Mutating a minibinder against a DUF2155 protein

The target is a DUF2155 domain-containing protein from Pseudomonadota.

Target sequence: MTIAFARAVCTAAALLAATAAVAKQPHERQRLLDAARPRAAADAGQPVRIRVDRLNVDGGWAVLVGELVGAQGKPIDWGKATNCHPDLDKMLWVVLRKQGVAWRVEHIEICASEPPYWYLEQYGGFAWPCGVYKDLDAPDGEKLEAQCRRERARP

Starting binder: NKIVKKFNKELKKFMEREAKKNLKEFRRLAKESAKGNKEASIEIDKKFHQLFNIFAKRFARKHGLSKKEQKEIKKKSRKDFEKIMKELMEELAQ

Predicted complex (target, then binder):
């Protein structure tokens, strides 16, 4: 009886310490944003925040779709951005690949007018897990995920 | 269709003019792409697709097209755009 009570007390203390440590770890969504934000800021020529519209993760790959927001509540000064013509839309598009616990930006566009399907083809876009294409349309209106799954099922 | 033909004709002229404004860079990228440089191929494809999207927005504004109509004309013109882009890349790489 006495030994059993002592073990229960030690177990409870260990669980509390583990819970506190887990509560402080970055979320995977936060890791993806932390990887994307410095690259987006460099292209924008200014500090930025990211508003996420879509974040698809599959098999160590991620696609983030969103919009840049200026830091400290200020609008983005698009005049500071590199290669961001006024007539381009301002869709953020980021492709990331997991390296260990970290994420690396493979491709980024800060002022896309549509998903940049052309570079996906050149990098073997349908060689990536199809879940990264969820809810994304091809220029012809077909769903990219469905197209990906059909192409991968081909003998 | 008359408006798609007008779009494609004006698109070709626009892309030729914009490439001439930055001829050294477009020629450099086209030549590297022809040698099989993947990064150059992605960059020049990006530049041409940006021109397509810039032109489509300007054309839609000029002709009073809605966002939906702009999307539709881009869809109908994609094959012609890709042909124009391929021809320009071949010319630039010479």
């Amino acid at each position: 009886m006495t030994i059993a009570f002592a073990r229960a007390v030690c177990t409870a203390a260990a669980l509390l310490a583990a819970t506190a440590a887990v509560a402080k770890q970055p979320h995977e969504r936060q890791r993806l944003l932390d990887a994307a934000r410095p690259r987006a800021a460099a292209d924008a020529g200014q500090p930025v925040r990211i508003r996420v519209d879509r974040l698809n993760v599959d098999g160590g790959w991620a696609v983030l779709v969103g919009e840049l927001v200026g830091a400290q509540g200020k609008p983005i000064d698009w005049g500071k951005a590199t290669n961001c013509h006024p007539d381009l839309d301002k869709m953020l598009w980021v492709v990331l690949r997991k390296q260990g616990v970290a994420w690396r930006v493979e491709h980024i566009e800060i002022c896309a007018s549509e998903p940049p399907y052309w570079y996906l083809e050149q990098y073997g876009g349908f060689a990536w897990p199809c879940g990264v294409y969820k809810d994304l349309d091809a220029p012809d209106g077909e769903k990219l995920e469905a197209q990906c799954r059909r192409e991968r099922a081909r003998p | 269709n008359k408006i798609v033909k007008k779009f494609n004709k004006e698109l070709k002229k626009f892309m030729e003019r914009e490439a001439k404004k930055n001829l050294k860079e477009f020629r450099r990228l086209a030549k590297e792409s022809a040698k099989g440089n993947k990064e150059a191929s992605i960059e020049i494809d990006k530049k041409f697709h940006q021109l397509f999207n810039i032109f489509a927005k300007r054309f839609a504004r000029k002709h009073g097209l809605s966002k939906k109509e702009q999307k539709e004309i881009k869809k109908k013109s994609r094959k012609d755009f890709e042909k124009i882009m391929k021809e320009l890349m071949e010319e630039l790489a010479q």

All structures and changes in binding here are computed, not measured.

The first mutant carries K38R, D45N, K46R and N53H, all in binder helix 3. On the target, Lys38 grazes Gln122, Asp45 touches Trp118 and hydrogen-bonds to Gln122, Lys46 forms a salt bridge with Glu109, and Asn53 rests on Ser113. Predicted affinity rises, and this becomes the baseline. Arg38 lies against target Gln122 and Tyr123, Arg46 keeps the bridge while reaching Trp118, and His53 adds a hydrogen bond to Glu114. The larger side chains may cover more surface, outweighing the loss of Asn45's bond to Gln122 and binder Lys74's bridge to Glu114.

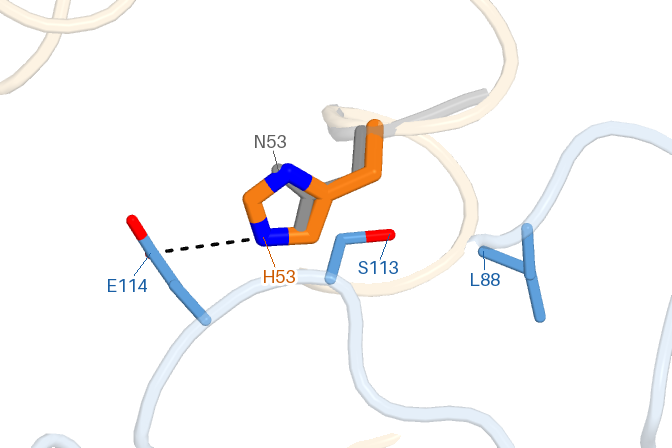
N53H near Leu88, Ser113 and Glu114, with the old side chain gray, the new one orange and target residues blue. The close-ups each come from a single predicted structure, whose polar contacts are dashed; a bond that most other predictions lack is treated as absent in the text.

Next come I42V, R46D, Q50F and R61K, also in helix 3. Ile42 sits against target Trp118, Gln122 and Tyr123, Arg46 pairs with Glu109, Gln50 contacts Leu88 and the Asn83 backbone, and Arg61 pairs with Asp87. Predicted affinity falls sharply, so the baseline stays. Phe50 still reaches target Leu88, but Val42 only skims its neighbors, Lys61 loses its partner, and Asp46 puts a negative charge beside Glu109. Repulsion and looser packing probably both contribute.

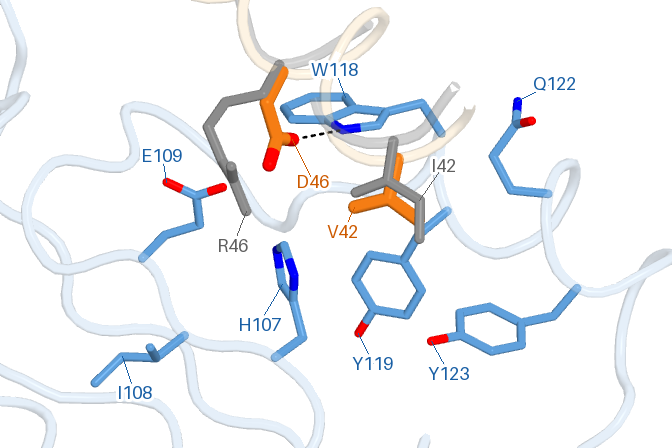
R46D and I42V near target Glu109, Trp118, Gln122 and Tyr123.

I42M, K47H, H49W and I54N follow along the same helix. Ile42 and His49 both touch target Trp118, Ile54 lies on the loop bearing His85, Asp87 and Leu88, and Lys47 has no lasting partner. The result is a large fall in predicted affinity. No reliable bound arrangement emerges, so it is only a guess that polar Asn54 suits Leu88 poorly.

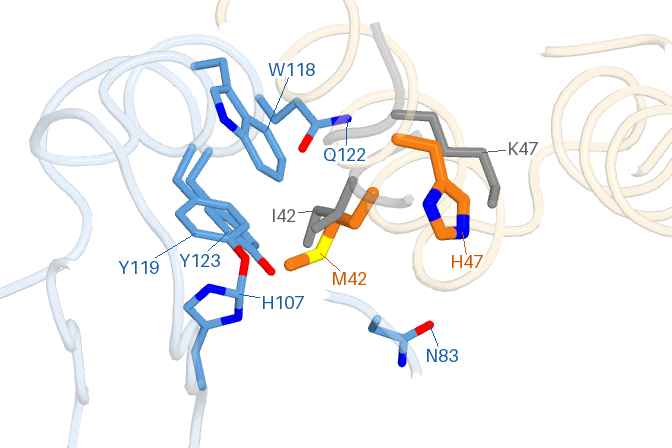
I42M and K47H near target Asn83, Trp118 and Tyr123.

Another mutant combines K9R in helix 1, R38P and R58E in helix 3, and K75R in helix 4. Lys9 is off the interface, Arg38 covers target Gln122 and Tyr123, Arg58 bonds to His85 and Asp87, and Lys75 touches Asp140. Predicted affinity falls, despite a new hydrogen bond from binder Glu82 to target Tyr117. Pro38 loses contact and Arg75 merely brushes target Pro139. Glu58 likely repels target Asp87, and proline may also strain the helix.

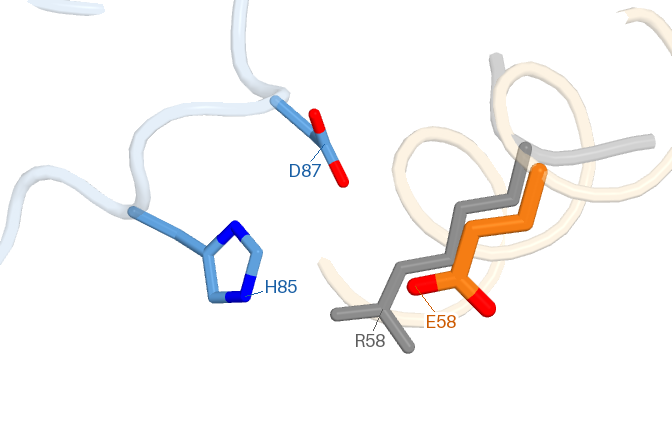
R58E beside target His85 and Asp87.

R38K, I42H, R46Q and I54Q replace the residues facing target Tyr123, Trp118, Glu109 and Leu88, respectively. Here predicted affinity falls steeply. Lys38 hardly reaches target Tyr123, His42 turns to His107 and Tyr119, Gln46 offers Glu109 only a neutral hydrogen bond, and Gln54 retains just His85. Lost hydrophobic packing and weaker charge pairing are plausible causes.

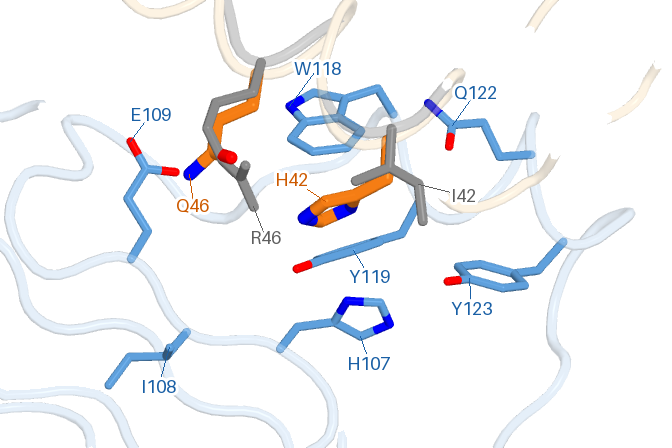
I42H and R46Q near target His107, Glu109, Trp118 and Tyr119.

The next mutant has S33A in helix 2, along with F48L, R58Q and K75R. Ser33 and Phe48 make no regular target contact, while Arg58 holds target His85 and Asp87 and Lys75 meets Asp140. Predicted affinity rises, making this the new baseline. Gln58 hydrogen-bonds to target Asp87, Arg75 grazes Pro139, and binder Ser41 gains a hydrogen bond to Gln122. With a salt bridge gone, these contacts do not readily explain the gain. Ala33 and Leu48 might help the helices settle, but neither is tested alone.

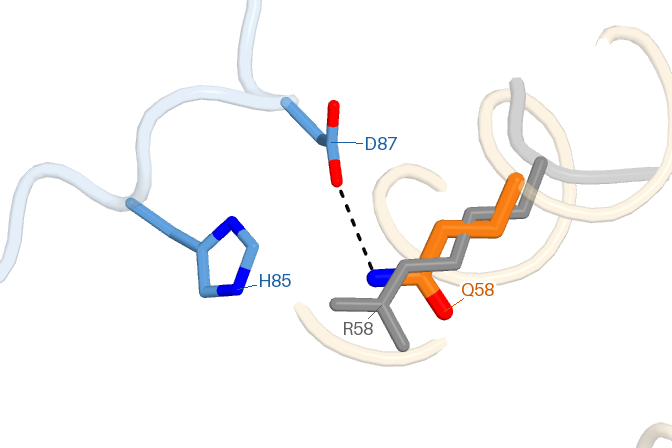
R58Q beside target His85 and Asp87.

K2E, A33S, Q70E and K86E alter positions in helices 1, 2 and 4 that have no consistent target contact. Predicted affinity is essentially unchanged, and the baseline is kept. The replacements also stay clear, though binder Ser41 loses its bond to target Gln122. Neither that bond nor Ala33 appears essential.

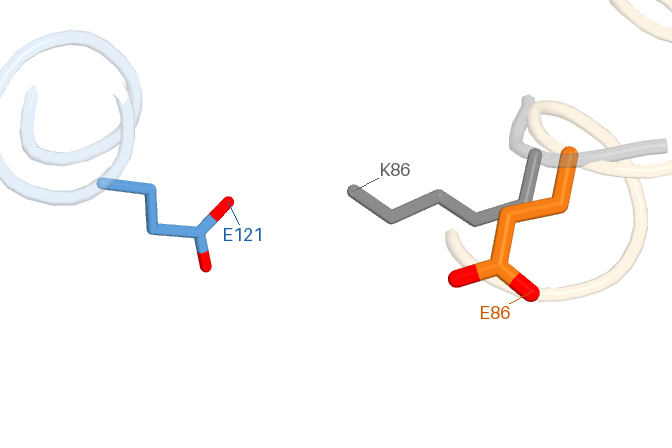
K86E with target Glu121.

Then come R38K, I44L, N45Q and Q70E. Arg38 bonds to the backbone of target Gln122 and lies on Tyr123, Asn45 touches Trp118, and Ile44 and Gln70 are uninvolved. Predicted affinity holds about level, leaving the baseline in place. Gln45 preserves the contact with target Trp118, while Lys38 scarcely meets Gln122. The Arg38 contacts therefore seem dispensable in this combination.

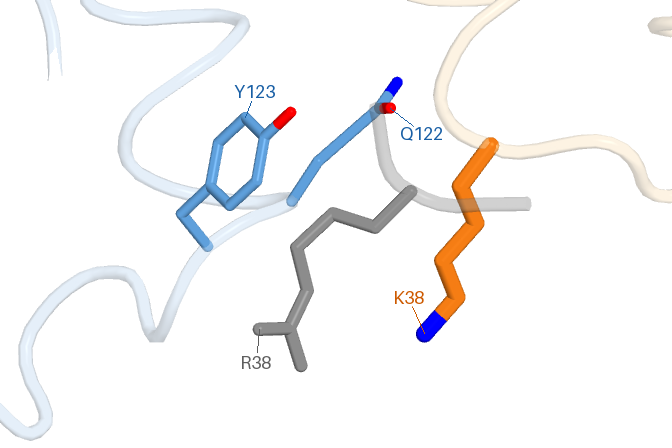
R38K near target Gln122 and Tyr123.

I42V, I54V, K57H and R78N are tried together. The isoleucines cover the target's Trp118 and Leu88 patches, and Lys57 rests on Asp87. From helix 4, Arg78 pairs with target Glu114, hydrogen-bonds to Tyr117 and touches Pro139. A large fall in predicted affinity follows. Val54 keeps its neighbors and His57 bonds to target Asp87, but Val42 loses Trp118 and Asn78 keeps only Tyr117. The shorter residues probably cost both packing and charge pairing.

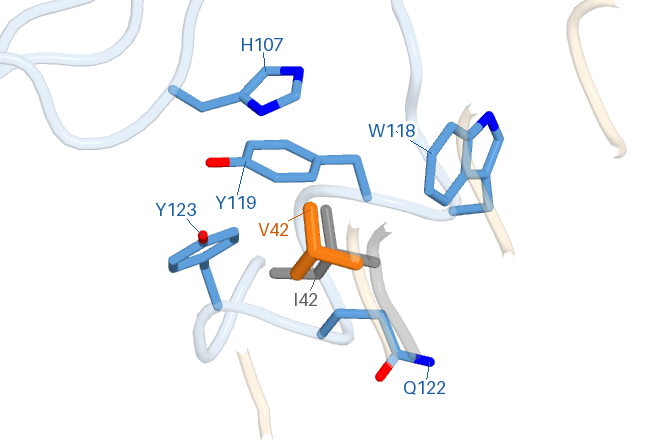
I42V near target Trp118, Gln122 and Tyr123.

The following mutant carries R46K, H53K, I54N and R75I. Arg46 engages target Glu109 and Trp118, His53 meets Ser113 and Glu114, Ile54 covers His85 and Leu88, and Arg75 skims Pro139. Predicted affinity falls far below the baseline, and the binder cannot be placed with confidence. Lys46 worked in the starting pose, so suspicion rests more on Asn54 or Lys53, without contacts to confirm it.

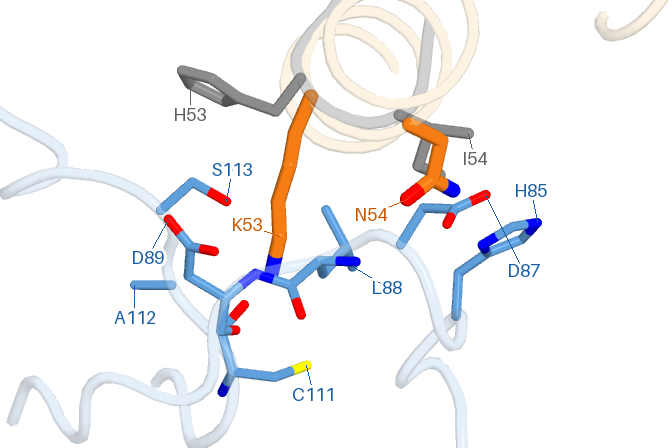
H53K and I54N overlaid on the baseline pose, near target His85, Leu88 and Ser113.

R38W, H49W, Q58K and R78L change residues that contact target Tyr123, Trp118, Asp87 and Glu114, respectively. Predicted affinity falls markedly. Trp38 stays on target Tyr123, Trp49 spans Tyr117 and Trp118, and Lys58 forms a salt bridge with Asp87, but Leu78 retains only Pro139. The added bulk apparently cannot replace the polar bonds of Arg78, and may itself fit poorly.

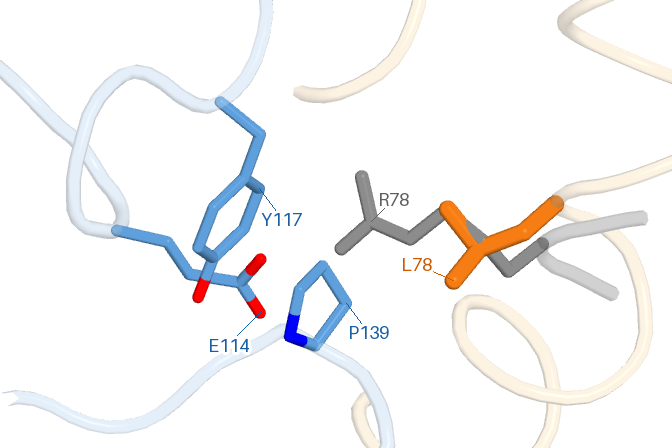
R78L near target Glu114, Tyr117 and Pro139.

Next are R38K, S41I, N45D and R78M. Arg38 and Ser41 both hydrogen-bond to target Gln122, Asn45 touches Trp118, and Arg78 links Glu114, Tyr117 and Pro139. This time predicted affinity falls. Lys38 disengages, Ile41 and Asp45 meet target Gln122, and binder Ile42 slips off Trp118. Met78 lies along target Tyr117 and Pro139, so its long chain may preserve some packing, though it cannot pair with Glu114.

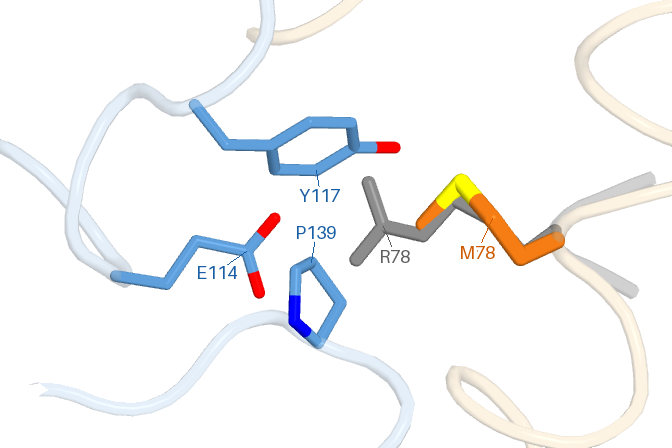
R78M near target Glu114, Tyr117 and Pro139.

N45D, R46E, I54A and K57I affect helix 3 where it meets target Trp118, Glu109, Leu88 and Asp87, in that order. The fall in predicted affinity is large. Asp45 makes only glancing contacts, Glu46 sits close to the like-charged target Glu109, and Ala54 loses Leu88, although Ile57 now reaches it. Binder Arg78 also loses its salt bridge. As with Asp46, repulsion is a likely contributor.

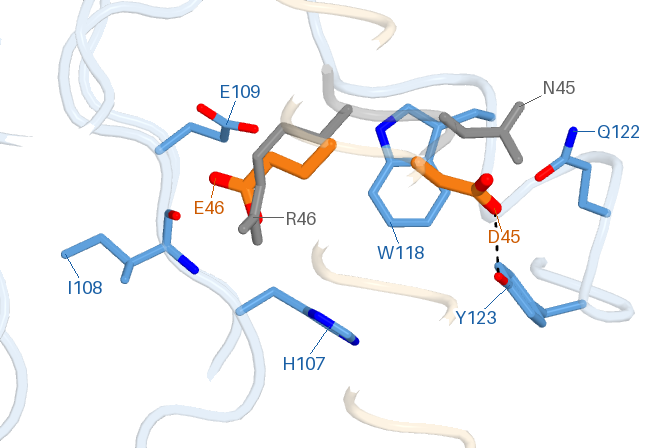
R46E and N45D near target Glu109, Trp118 and Gln122.

N45Q, R46K, I54K and R78F come next. Asn45 and Arg46 touch target Trp118, Ile54 covers Leu88, and the two arginines pair with Glu109 and Glu114. Predicted affinity falls heavily, and the binder shifts position. Gln45 and Lys46 stay on target Trp118, Lys54 leaves Leu88 for His85 and Asp87, and Phe78 lies on Tyr117, Pro139 and Asp140. Both salt bridges vanish, which the new packing seems unable to offset.

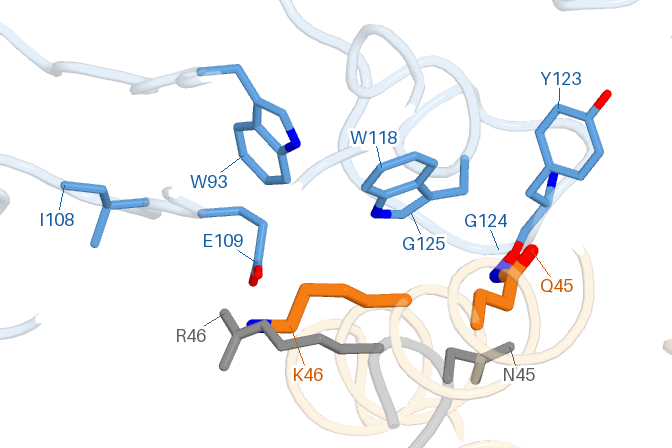
R46K and N45Q near target Glu109, Trp118 and Tyr123.

In Q50D, I54K, R75D and R78K, the original Gln50 and Ile54 share target Leu88, Arg75 brushes Pro139, and Arg78 binds Glu114 and Tyr117. Predicted affinity falls a long way, with no dependable placement of the binder. Charges beside hydrophobic Leu88 could be costly, as could new aspartates facing an acidic surface.

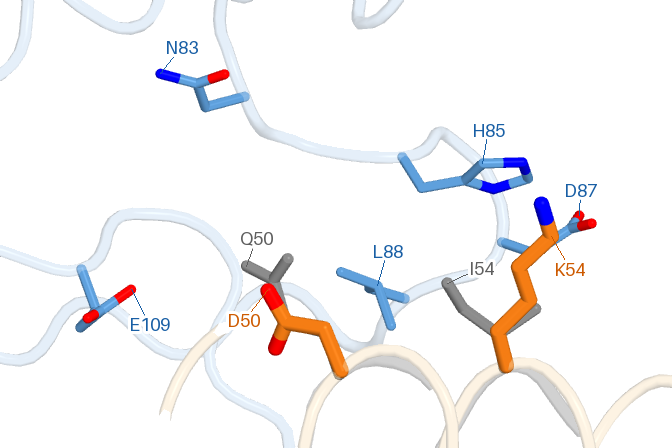
I54K and Q50D near target His85, Asp87 and Leu88.

R38Y, I42A, R46K and I54N replace residues lying against target Tyr123, Trp118, Glu109 and Leu88, respectively. Again predicted affinity falls sharply, and the bound arrangement is uncertain. Removing both isoleucines plausibly strips away too much hydrophobic surface.

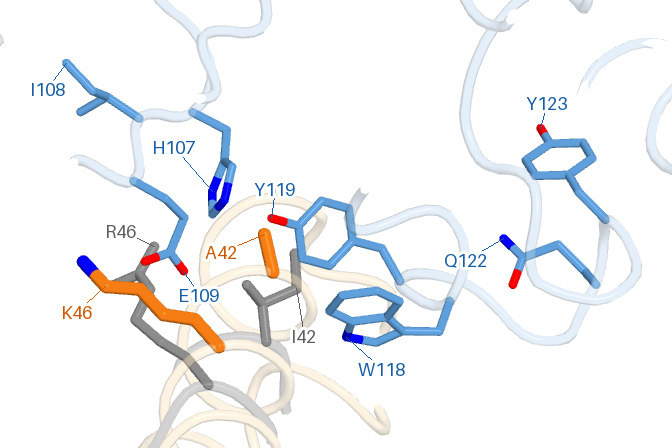
R46K and I42A near target Glu109, Trp118 and Tyr123.

Another combination is R46K, I54S, K57Q and R78H. The arginines pair with target Glu109 and Glu114, while Ile54 and Lys57 lie on the His85 to Leu88 loop. Predicted affinity falls greatly. No trustworthy complex is available to explain why, though a small polar residue at 54 and less positive charge may both matter.

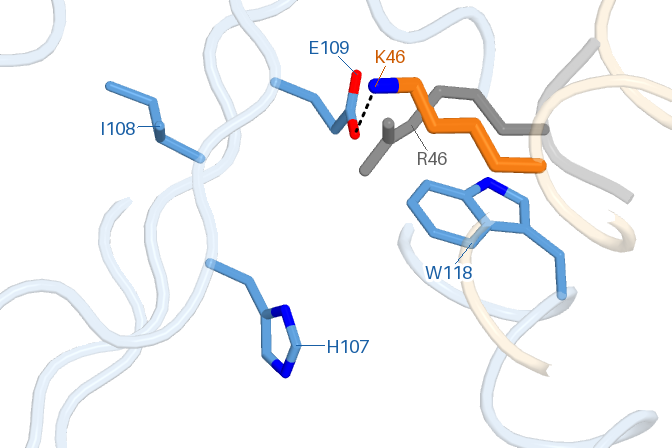
R46K near target Glu109 and Trp118.

N45G, H49W, I54A and Q58R all lie in helix 3. Asn45 and His49 touch target Trp118, Ile54 covers His85 and Leu88, and Gln58 bonds to Asp87. Predicted affinity falls steeply. Trp49 stays on target Trp118 and Arg58 pairs with Asp87, but Gly45 barely reaches Trp118 and Ala54 loses Leu88. Binder Ser41 and Ile42 also release target Gln122, and Arg78 loses its bridge, suggesting a generally looser fit.

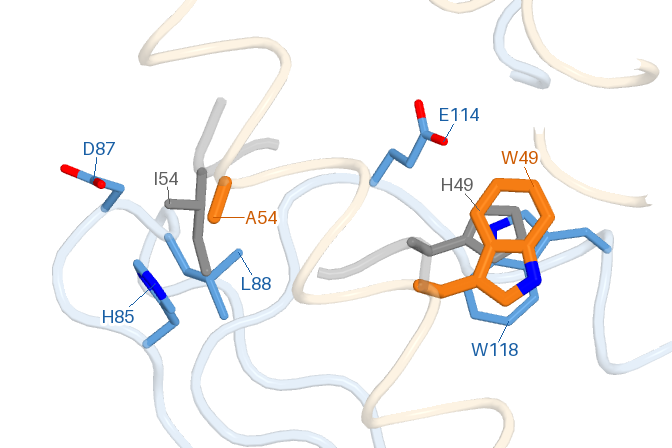
I54A and H49W near target His85, Leu88 and Trp118.

The best design is the baseline carrying S33A, K38R, D45N, K46R, F48L, N53H, R58Q and K75R. Its modelled interface is confident, and its predicted affinity is far above that of the start.

Final binder: NKIVKKFNKELKKFMEREAKKNLKEFRRLAKEAAKGNREASIEINRKLHQLFHIFAKQFARKHGLSKKEQKEIKRKSRKDFEKIMKELMEELAQ

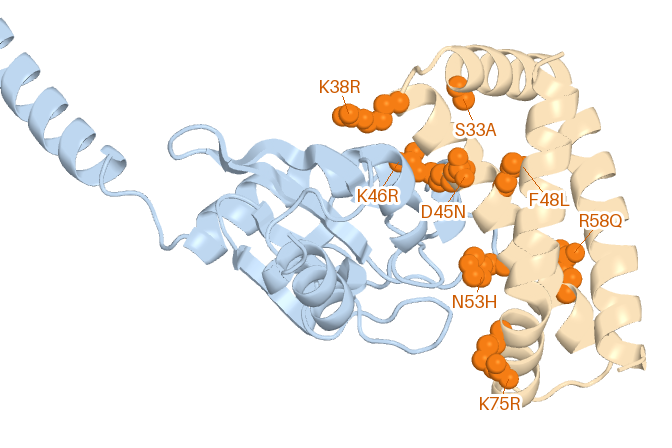
The final complex, with the target pale blue, the binder pale orange and side chains that differ from the start as orange spheres.

The predictions favor a binder whose helix 3 supplies hydrophobic packing between polar contacts, although every mutation was tested in combination. Isoleucine is preferred at 42, against target Trp118 and Tyr123, and at 54, against His85 and Leu88. Every mutant replacing either has much lower predicted affinity. Target Glu109 and Glu114 favor long, positive side chains, supplied by Arg46 and Arg78, with the latter also reaching Tyr117 and Pro139.

Around these, the predictions support histidine at 49 on target Trp118 and at 53 beside Glu114, an amide at 45, Gln50 on Leu88, and Lys57 and Gln58 beside Asp87. Position 38 accepts arginine or lysine, and the tested positions outside the interface are more forgiving. The predictions disfavor acidic residues at 46 or 58, smaller or polar residues at 42 or 54, proline at 38, tryptophan at 49, and giving up Arg78.